Side-chain swaps in a nanobody against YcgR

The surface this nanobody covers on YcgR, the flagellar brake protein of Thauera aminoaromatica, is made mostly of loops and strands, with hydrophobic side chains lying among charged ones. Every structure and outcome below is a model-based prediction that has not been checked by experiment.

Target: MAELSTPSPASPAPLDGGRGDELEKFTLRGARQILQLLQDLITHRGLITAHTGGGHSFMTAVLKVDEERGRVVLDPSPDPQANRRALAAPRLTCVTQLDGIRIQFPLVGLGEGQDKGRPALFAPLPAEMLRLQRREFYRLQVPLAHELSCLLKAEDLARKPVEVSARVIDIGAGGVAVVVPTGAAEFVIGGTLPACRLALPDGEPIELDLEVRNLNRQTQRNGTEQLRVGLRFAALPRAADTRIQRYIFKTERALNAKARGGL

Starting nanobody: DVQLVESGGGLVQAGGSLRLSCAASGFTFSSYAMYWGRQAPGKGREWVSGISSGGGSTAYADSVKGRFTISRDNAKNTLYLQMNNLKPEDTALYYCAKQDWESGEFPYWGQGTQVTVSS

Structure prediction before any mutation:
Amino acid sequence: MAELSTPSPASPAPLDGGRGDELEKFTLRGARQILQLLQDLITHRGLITAHTGGGHSFMTAVLKVDEERGRVVLDPSPDPQANRRALAAPRLTCVTQLDGIRIQFPLVGLGEGQDKGRPALFAPLPAEMLRLQRREFYRLQVPLAHELSCLLKAEDLARKPVEVSARVIDIGAGGVAVVVPTGAAEFVIGGTLPACRLALPDGEPIELDLEVRNLNRQTQRNGTEQLRVGLRFAALPRAADTRIQRYIFKTERALNAKARGGL
Amino acid sequence: DVQLVESGGGLVQAGGSLRLSCAASGFTFSSYAMYWGRQAPGKGREWVSGISSGGGSTAYADSVKGRFTISRDNAKNTLYLQMNNLKPEDTALYYCAKQDWESGEFPYWGQGTQVTVSS
């Protein structure tokens, strides 16, 4: 007798090779690092959104860390129903910010109790915490006037090599997103595109290897369909990284000057 | 209403072959890259293979490269996985998957078909 297993709607990121690989380098698993980060949240009185699943959440805060018992102490909700949902949930996904840096961590085994005579929620210390610096995930929206392009070395329907000149729509430290006409080439998440060429304004194109991380179909205002391809830099030479960061910095400054009323 | 229905699993001896099918409905199949994943008992989910929307590009996990072949028939809205030279380590629930374009996550999974490889 076999029971059918239904995957969770929040399927694990490691299967698709999507954002899981990029987030791993921001994941803290050392006990000392976790304790320090929780203490920083306490010191800054950081408000935390705790997600209980099913679209429900409540606001909380870390009141203290009980190192002797290996527990974190949370502020209960004034809404009793939110507390009941939290206690029934198999995990709490806690999300907050510290100095503009996104912090995320799971809590499992949540229980009720008292802390110095006041109601409180308790959980074991999280085994991991995500500390996501926005600067490393920042994606500059490339101004259309820059006409930034990337020459992709891909395959067609017959599995023959093709070269596609793709417009770059955003760029960050870890990759680019490009657009191509629907049908210009065949892409699959996990596929690699060796020896592509990224054209920046300040010199010769950069030769780099790209990995497809996501795919999206988009309809332009004029009705044409295009494919948005999210690409990760598989290996980025230091000189190329410097050029990319310089481009982002200069463009960002120019865009900010325009937003402030225009030089 | 995205639906993905896998079939073709079963019990096979090591060194044998199976061909899995995934019948898709509720979306424009030919517009999406499609994927196979698997989950062995007591283990996390593992990406196995992917194929582009038109079939022109494929990708495989290192553990199956050279033994498994992904293919698709867009006229029949069907995804396939040919599995050759099967090993006991290939024993798992196999499922096909469709990506959510906006999130990059795979919220659309079939119920799966069991593959059991005996030594």

Numbering runs sequentially along each chain and follows no antibody scheme. At the start, binder Y35 in CDR1 rests on target V188 and I189, CDR2 gathers around target E186, and W101 in CDR3 lies against target L215 and L227. Several framework residues meet the target's N-terminal stretch. Each variant is built on, and compared with, the best design so far, which I call the working design.

1. Given D62S in the framework and D100Y in CDR3, the model expects essentially unaltered binding. Position 62 makes no lasting contact either way, and the tyrosine only grazes target L215, where the aspartate had no partner. The binder shifts, and its R45 comes off target P12. Neither swap is kept.

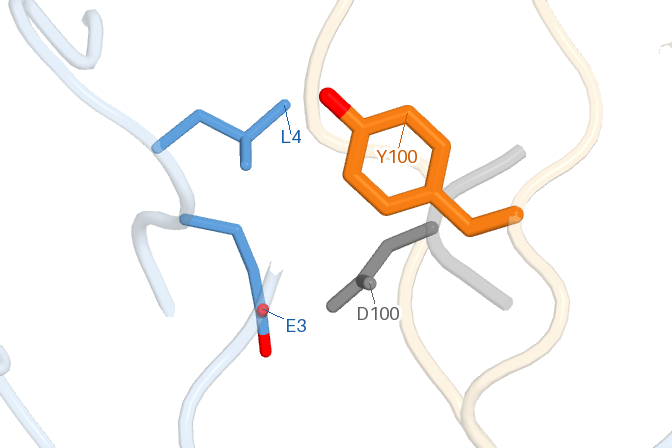
D100Y near target E3 and L4, with the old binder overlaid on the new pose, the old side chain gray, the new one orange and target residues blue. In every panel, a dashed line is a polar contact in that particular model; only those that persist from model to model count as bonds in the text.

2. After S53H in CDR2 and D62S, predicted binding probably moves downward. S53 lightly touched target E186, and the variant cannot be placed on the target with confidence. A histidine ring may be too bulky there, though no reliable contacts back that up. The starting sequence remains the working design.

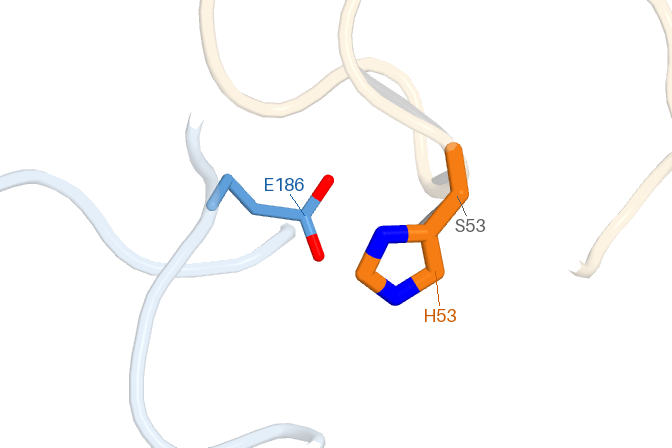
S53H and target E186, with the old binder overlaid on the new pose.

3. Flagging W101Y, S103W and E105S, all in CDR3: predicted to be far tighter than the working design. Y101 keeps the tryptophan's contacts with target L215 and L227, adds packing against R217, and forms backbone hydrogen bonds with N216 and R217. W103 reaches target R102, L130 and L132, where serine had no steady partner, while position 105 stays free. In the shifted pose, the backbones of binder S31 and E102 also bond to target R217 and N216 respectively. Closer pairing with the target strand and more buried surface plausibly explain the gain, but no single swap can claim it. All three are carried forward.

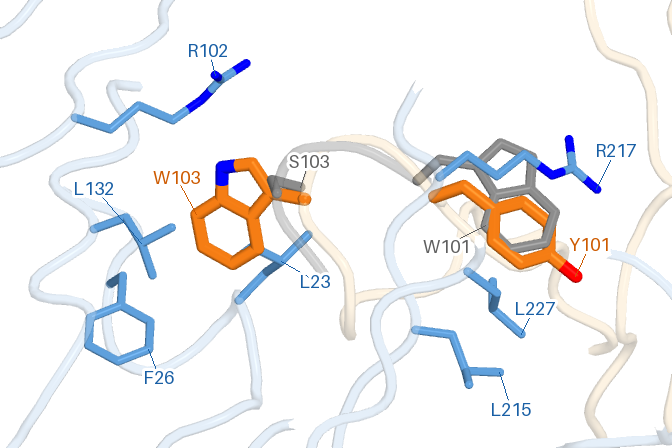
W101Y and S103W, overlaid on the new pose, with target R102, L132, L215, R217 and L227.

4. D62S, with D100T and S105T in CDR3, leaves the modelled hold on the target far looser. D100 brushed target L215, whereas none of the new residues finds a stable contact, and the binder sits in a different pose. So small a lost contact hardly explains the drop, and a change in loop shape may be involved. The swaps are dropped.

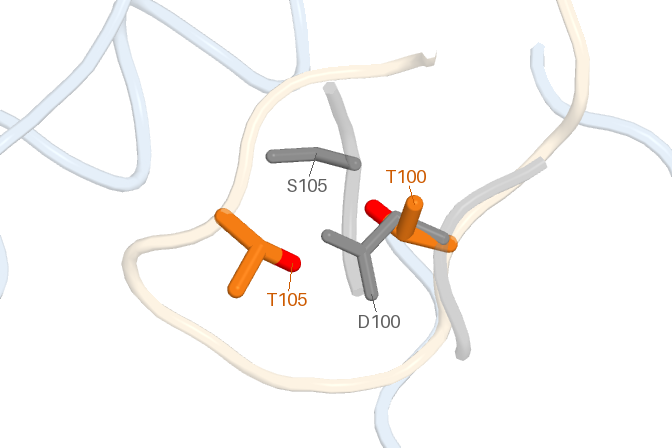
D100T and S105T, overlaid on the new pose, with no target residue near enough to draw.

5. The D62S variant is predicted to bind about as well as the working design. Neither aspartate nor serine engages the target from this framework site. That suggests the loss in variant 4 came from one or both threonines. The working design stays as it is.

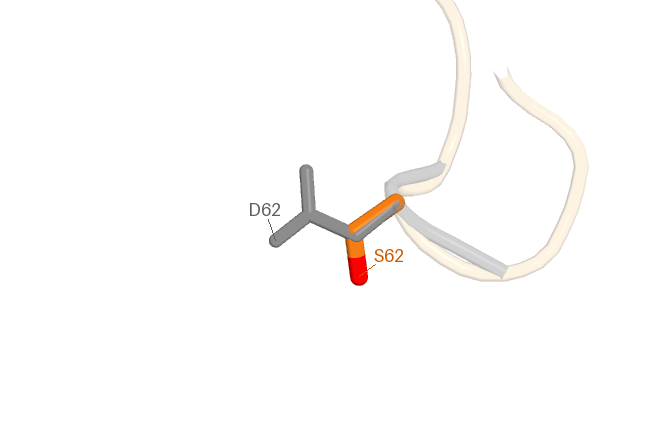
D62S, overlaid on the new pose, with no target residue within drawing range.

6. The binder is altered by D62S plus S105T and P107D in CDR3, and its computed grip is probably loosened. The pose shifts and T105 just reaches target I189, while positions 62 and 107 have no steady contact before or after. The contacts offer no clear cause, and nothing is kept.

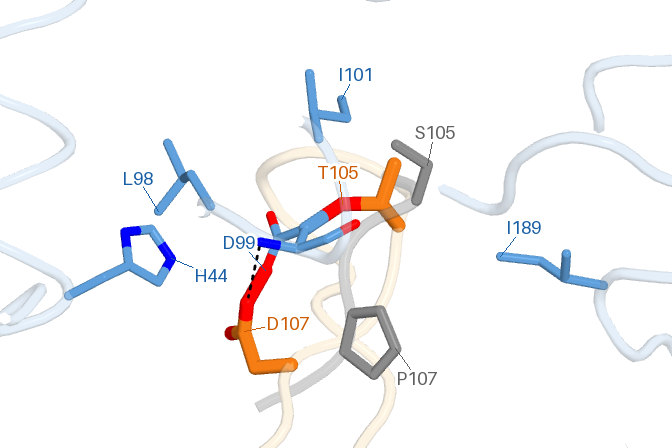
S105T and P107D, overlaid on the new pose, with target H44, L98, D99, I101 and I189.

7. Given S57V in CDR2, the model expects much the same binding. Valine lies against target E186 as serine did. As the pose shifts, binder R45 picks up target D16 and G20, and binder Q99 bonds to the backbone of target L215. Meanwhile binder W47 loses target L15, and binder G55 loses its bond to E186. Gains and losses seem to cancel, and serine stays.

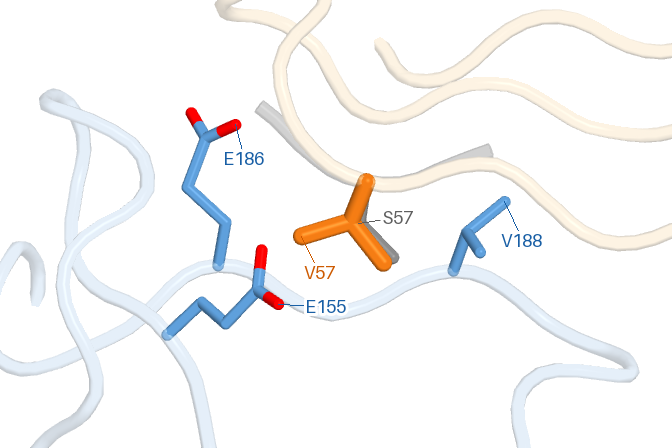
S57V with target E155, E186 and V188.

8. Per the model, binding after D62S and S105D moves slightly upward. Position 62 still has no partner, but in a shifted pose D105 comes into light contact with target R134 and I189, which serine did not. Since D62S alone was neutral, the aspartate is the likelier contributor, perhaps by bringing a polar group within reach of the arginine. Both swaps join the working design.

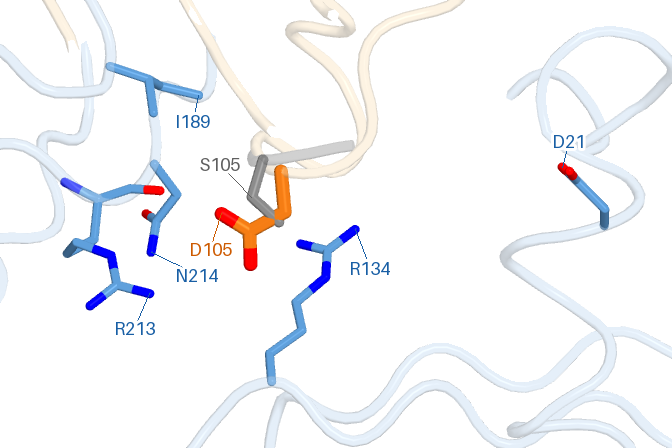
S105D with target D21, R134, I189, R213 and N214.

9. Flagging Q99T and D105T in CDR3: predicted to be far looser. Q99 lay against target L215, and the shorter threonine loses that contact. The binder adopts another pose, in which T105 leaves target R134 and I189 to hydrogen-bond with target R102 and lean on target Q104. These new contacts apparently do not make up for the old arrangement. Either swap could be responsible, and both are discarded.

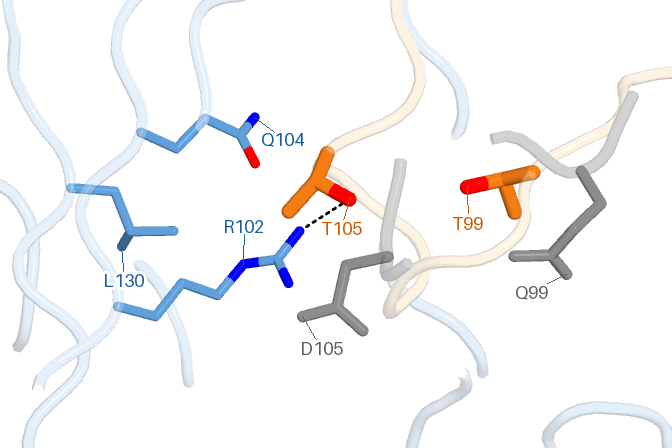
Q99T and D105T, overlaid on the new pose, with target R102, Q104 and L130.

10. D105Q leaves the predicted hold about as it was. With a shift in pose, glutamine hydrogen-bonds to target R134, which aspartate only skimmed. A negative charge therefore seems unnecessary here, since a neutral amide serves equally well. The working design retains D105.

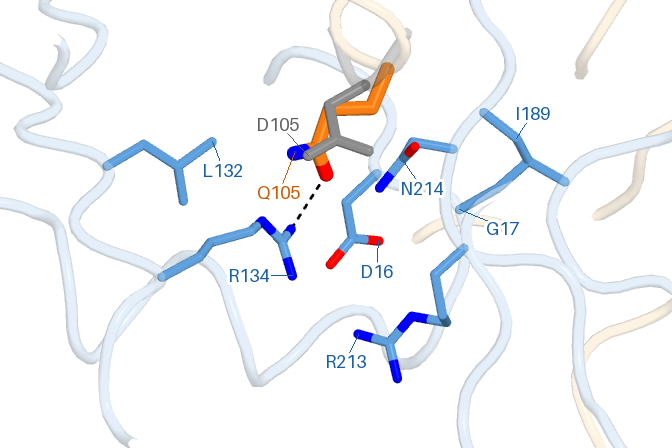
D105Q, overlaid on the new pose, with target residues including L132, R134 and I189.

11. The variant with D100E, E102P and D105T, all in CDR3, is predicted to bind far worse. No trustworthy pose emerges. Previously D100 and D105 made only glancing contacts, while the backbone of E102 bonded to target N216. Proline restricts the backbone and has no amide hydrogen, so it could upset that pairing, although its effect is not isolated. None is adopted.

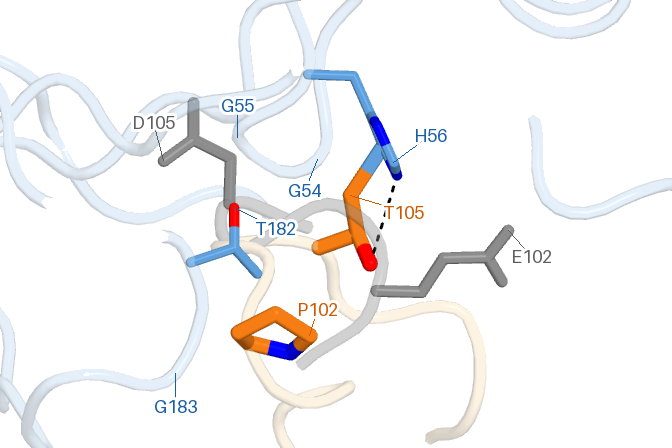
E102P and D105T, overlaid on the new pose, with target G54, G55, H56, T182 and G183.

12. The binder is altered by T58E in CDR2 and P107S in CDR3, and its modelled grip is tightened. T58 only brushed target R159 and V188, whereas the longer, negatively charged glutamate lies along R159 and forms a salt bridge with it. S107 grazes target P14, where proline had no partner, and the shifted pose lets binder Q99 bond to the backbone of target L215. The salt bridge is an appealing explanation, but the swaps were not tried separately. Both are carried forward.

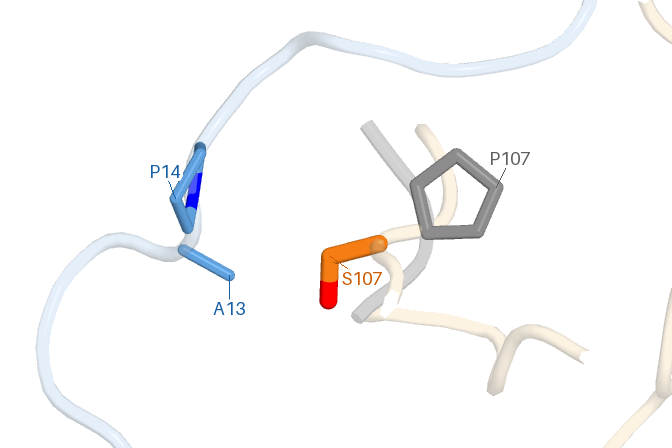
P107S, overlaid on the new pose, with target A13 and P14.

13. After I51M in CDR2, computed binding moves downward. Methionine keeps isoleucine's faint contact with target V188 and also edges up to R159. Binder E58 stops packing against R159, and the hydrogen bonds from binder S57 to target E155 and from binder Q99 to target L215 disappear. The longer side chain may disturb its neighbours, and new contacts between the binder's N-terminus and target P7, P9 and A10 evidently do not compensate. I51 stays.

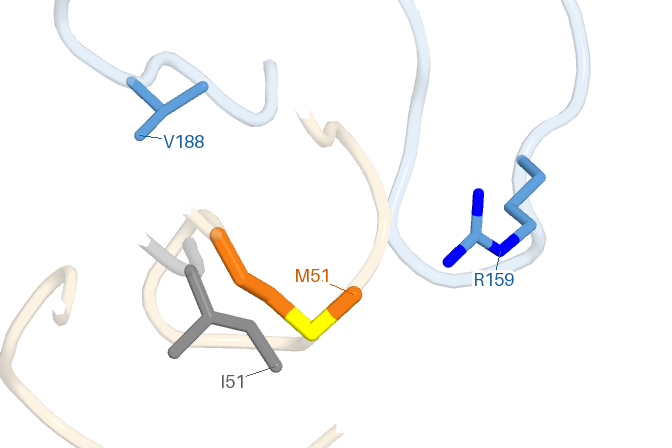
I51M with target R159 and V188.

14. G50M and S57N in CDR2, with Q99M in CDR3, leave the expected hold far looser. The model finds no dependable placement. G50 sat just against target V188, S57 engaged target E155 and E186, and Q99 bonded to target L215. Methionine might crowd position 50 and cannot mimic the glutamine amide at 99, but the blame cannot be divided. The swaps are rejected.

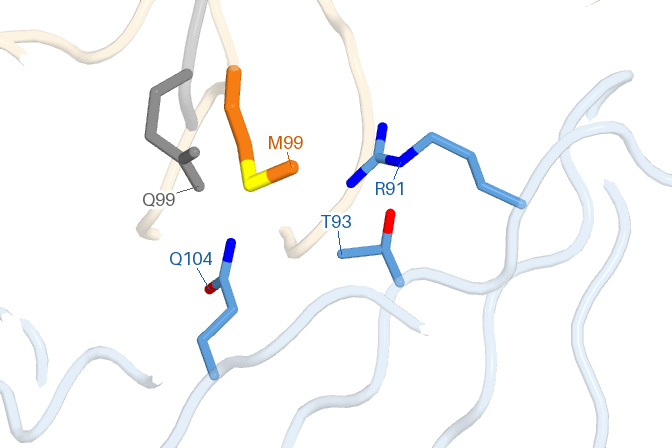
Q99M, overlaid on the new pose, with target R91, T93 and Q104.

The best design overall is variant 12, which carries T58E, D62S, W101Y, S103W, E105D and P107S relative to the start. It is predicted to bind far better than the starting nanobody, with a confidently modelled interface.

Final nanobody: DVQLVESGGGLVQAGGSLRLSCAASGFTFSSYAMYWGRQAPGKGREWVSGISSGGGSEAYASSVKGRFTISRDNAKNTLYLQMNNLKPEDTALYYCAKQDYEWGDFSYWGQGTQVTVSS

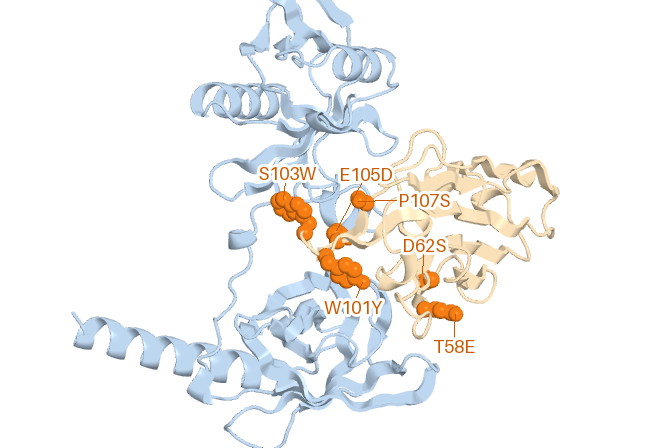
The final complex, with the target pale blue, the binder pale orange and side chains that differ from the start as orange spheres.

The predictions favor a CDR3 that pairs with the target strand from L215 to R217, using glutamine at 99, tyrosine at 101 and the backbones of E102 and G104. Tryptophan at 103 arrived with the large gain, though its contacts are not among the steady ones in the final pose. The binder's aromatic Y35 and F106 cover target I189. In CDR2, the predictions favor small residues (S52, G54 to G56, and S57) around target E186, with glutamate at 58 facing target R159.

Binder position 62 accepts aspartate or serine, 57 also tolerates valine, and 105 does equally well with aspartate or glutamine. The predictions disfavor methionine at 51. They also argue against bulk at 50 or 53, replacing Q99, proline at 102 and threonine at 100 or 105, though each of those was only tried alongside other swaps.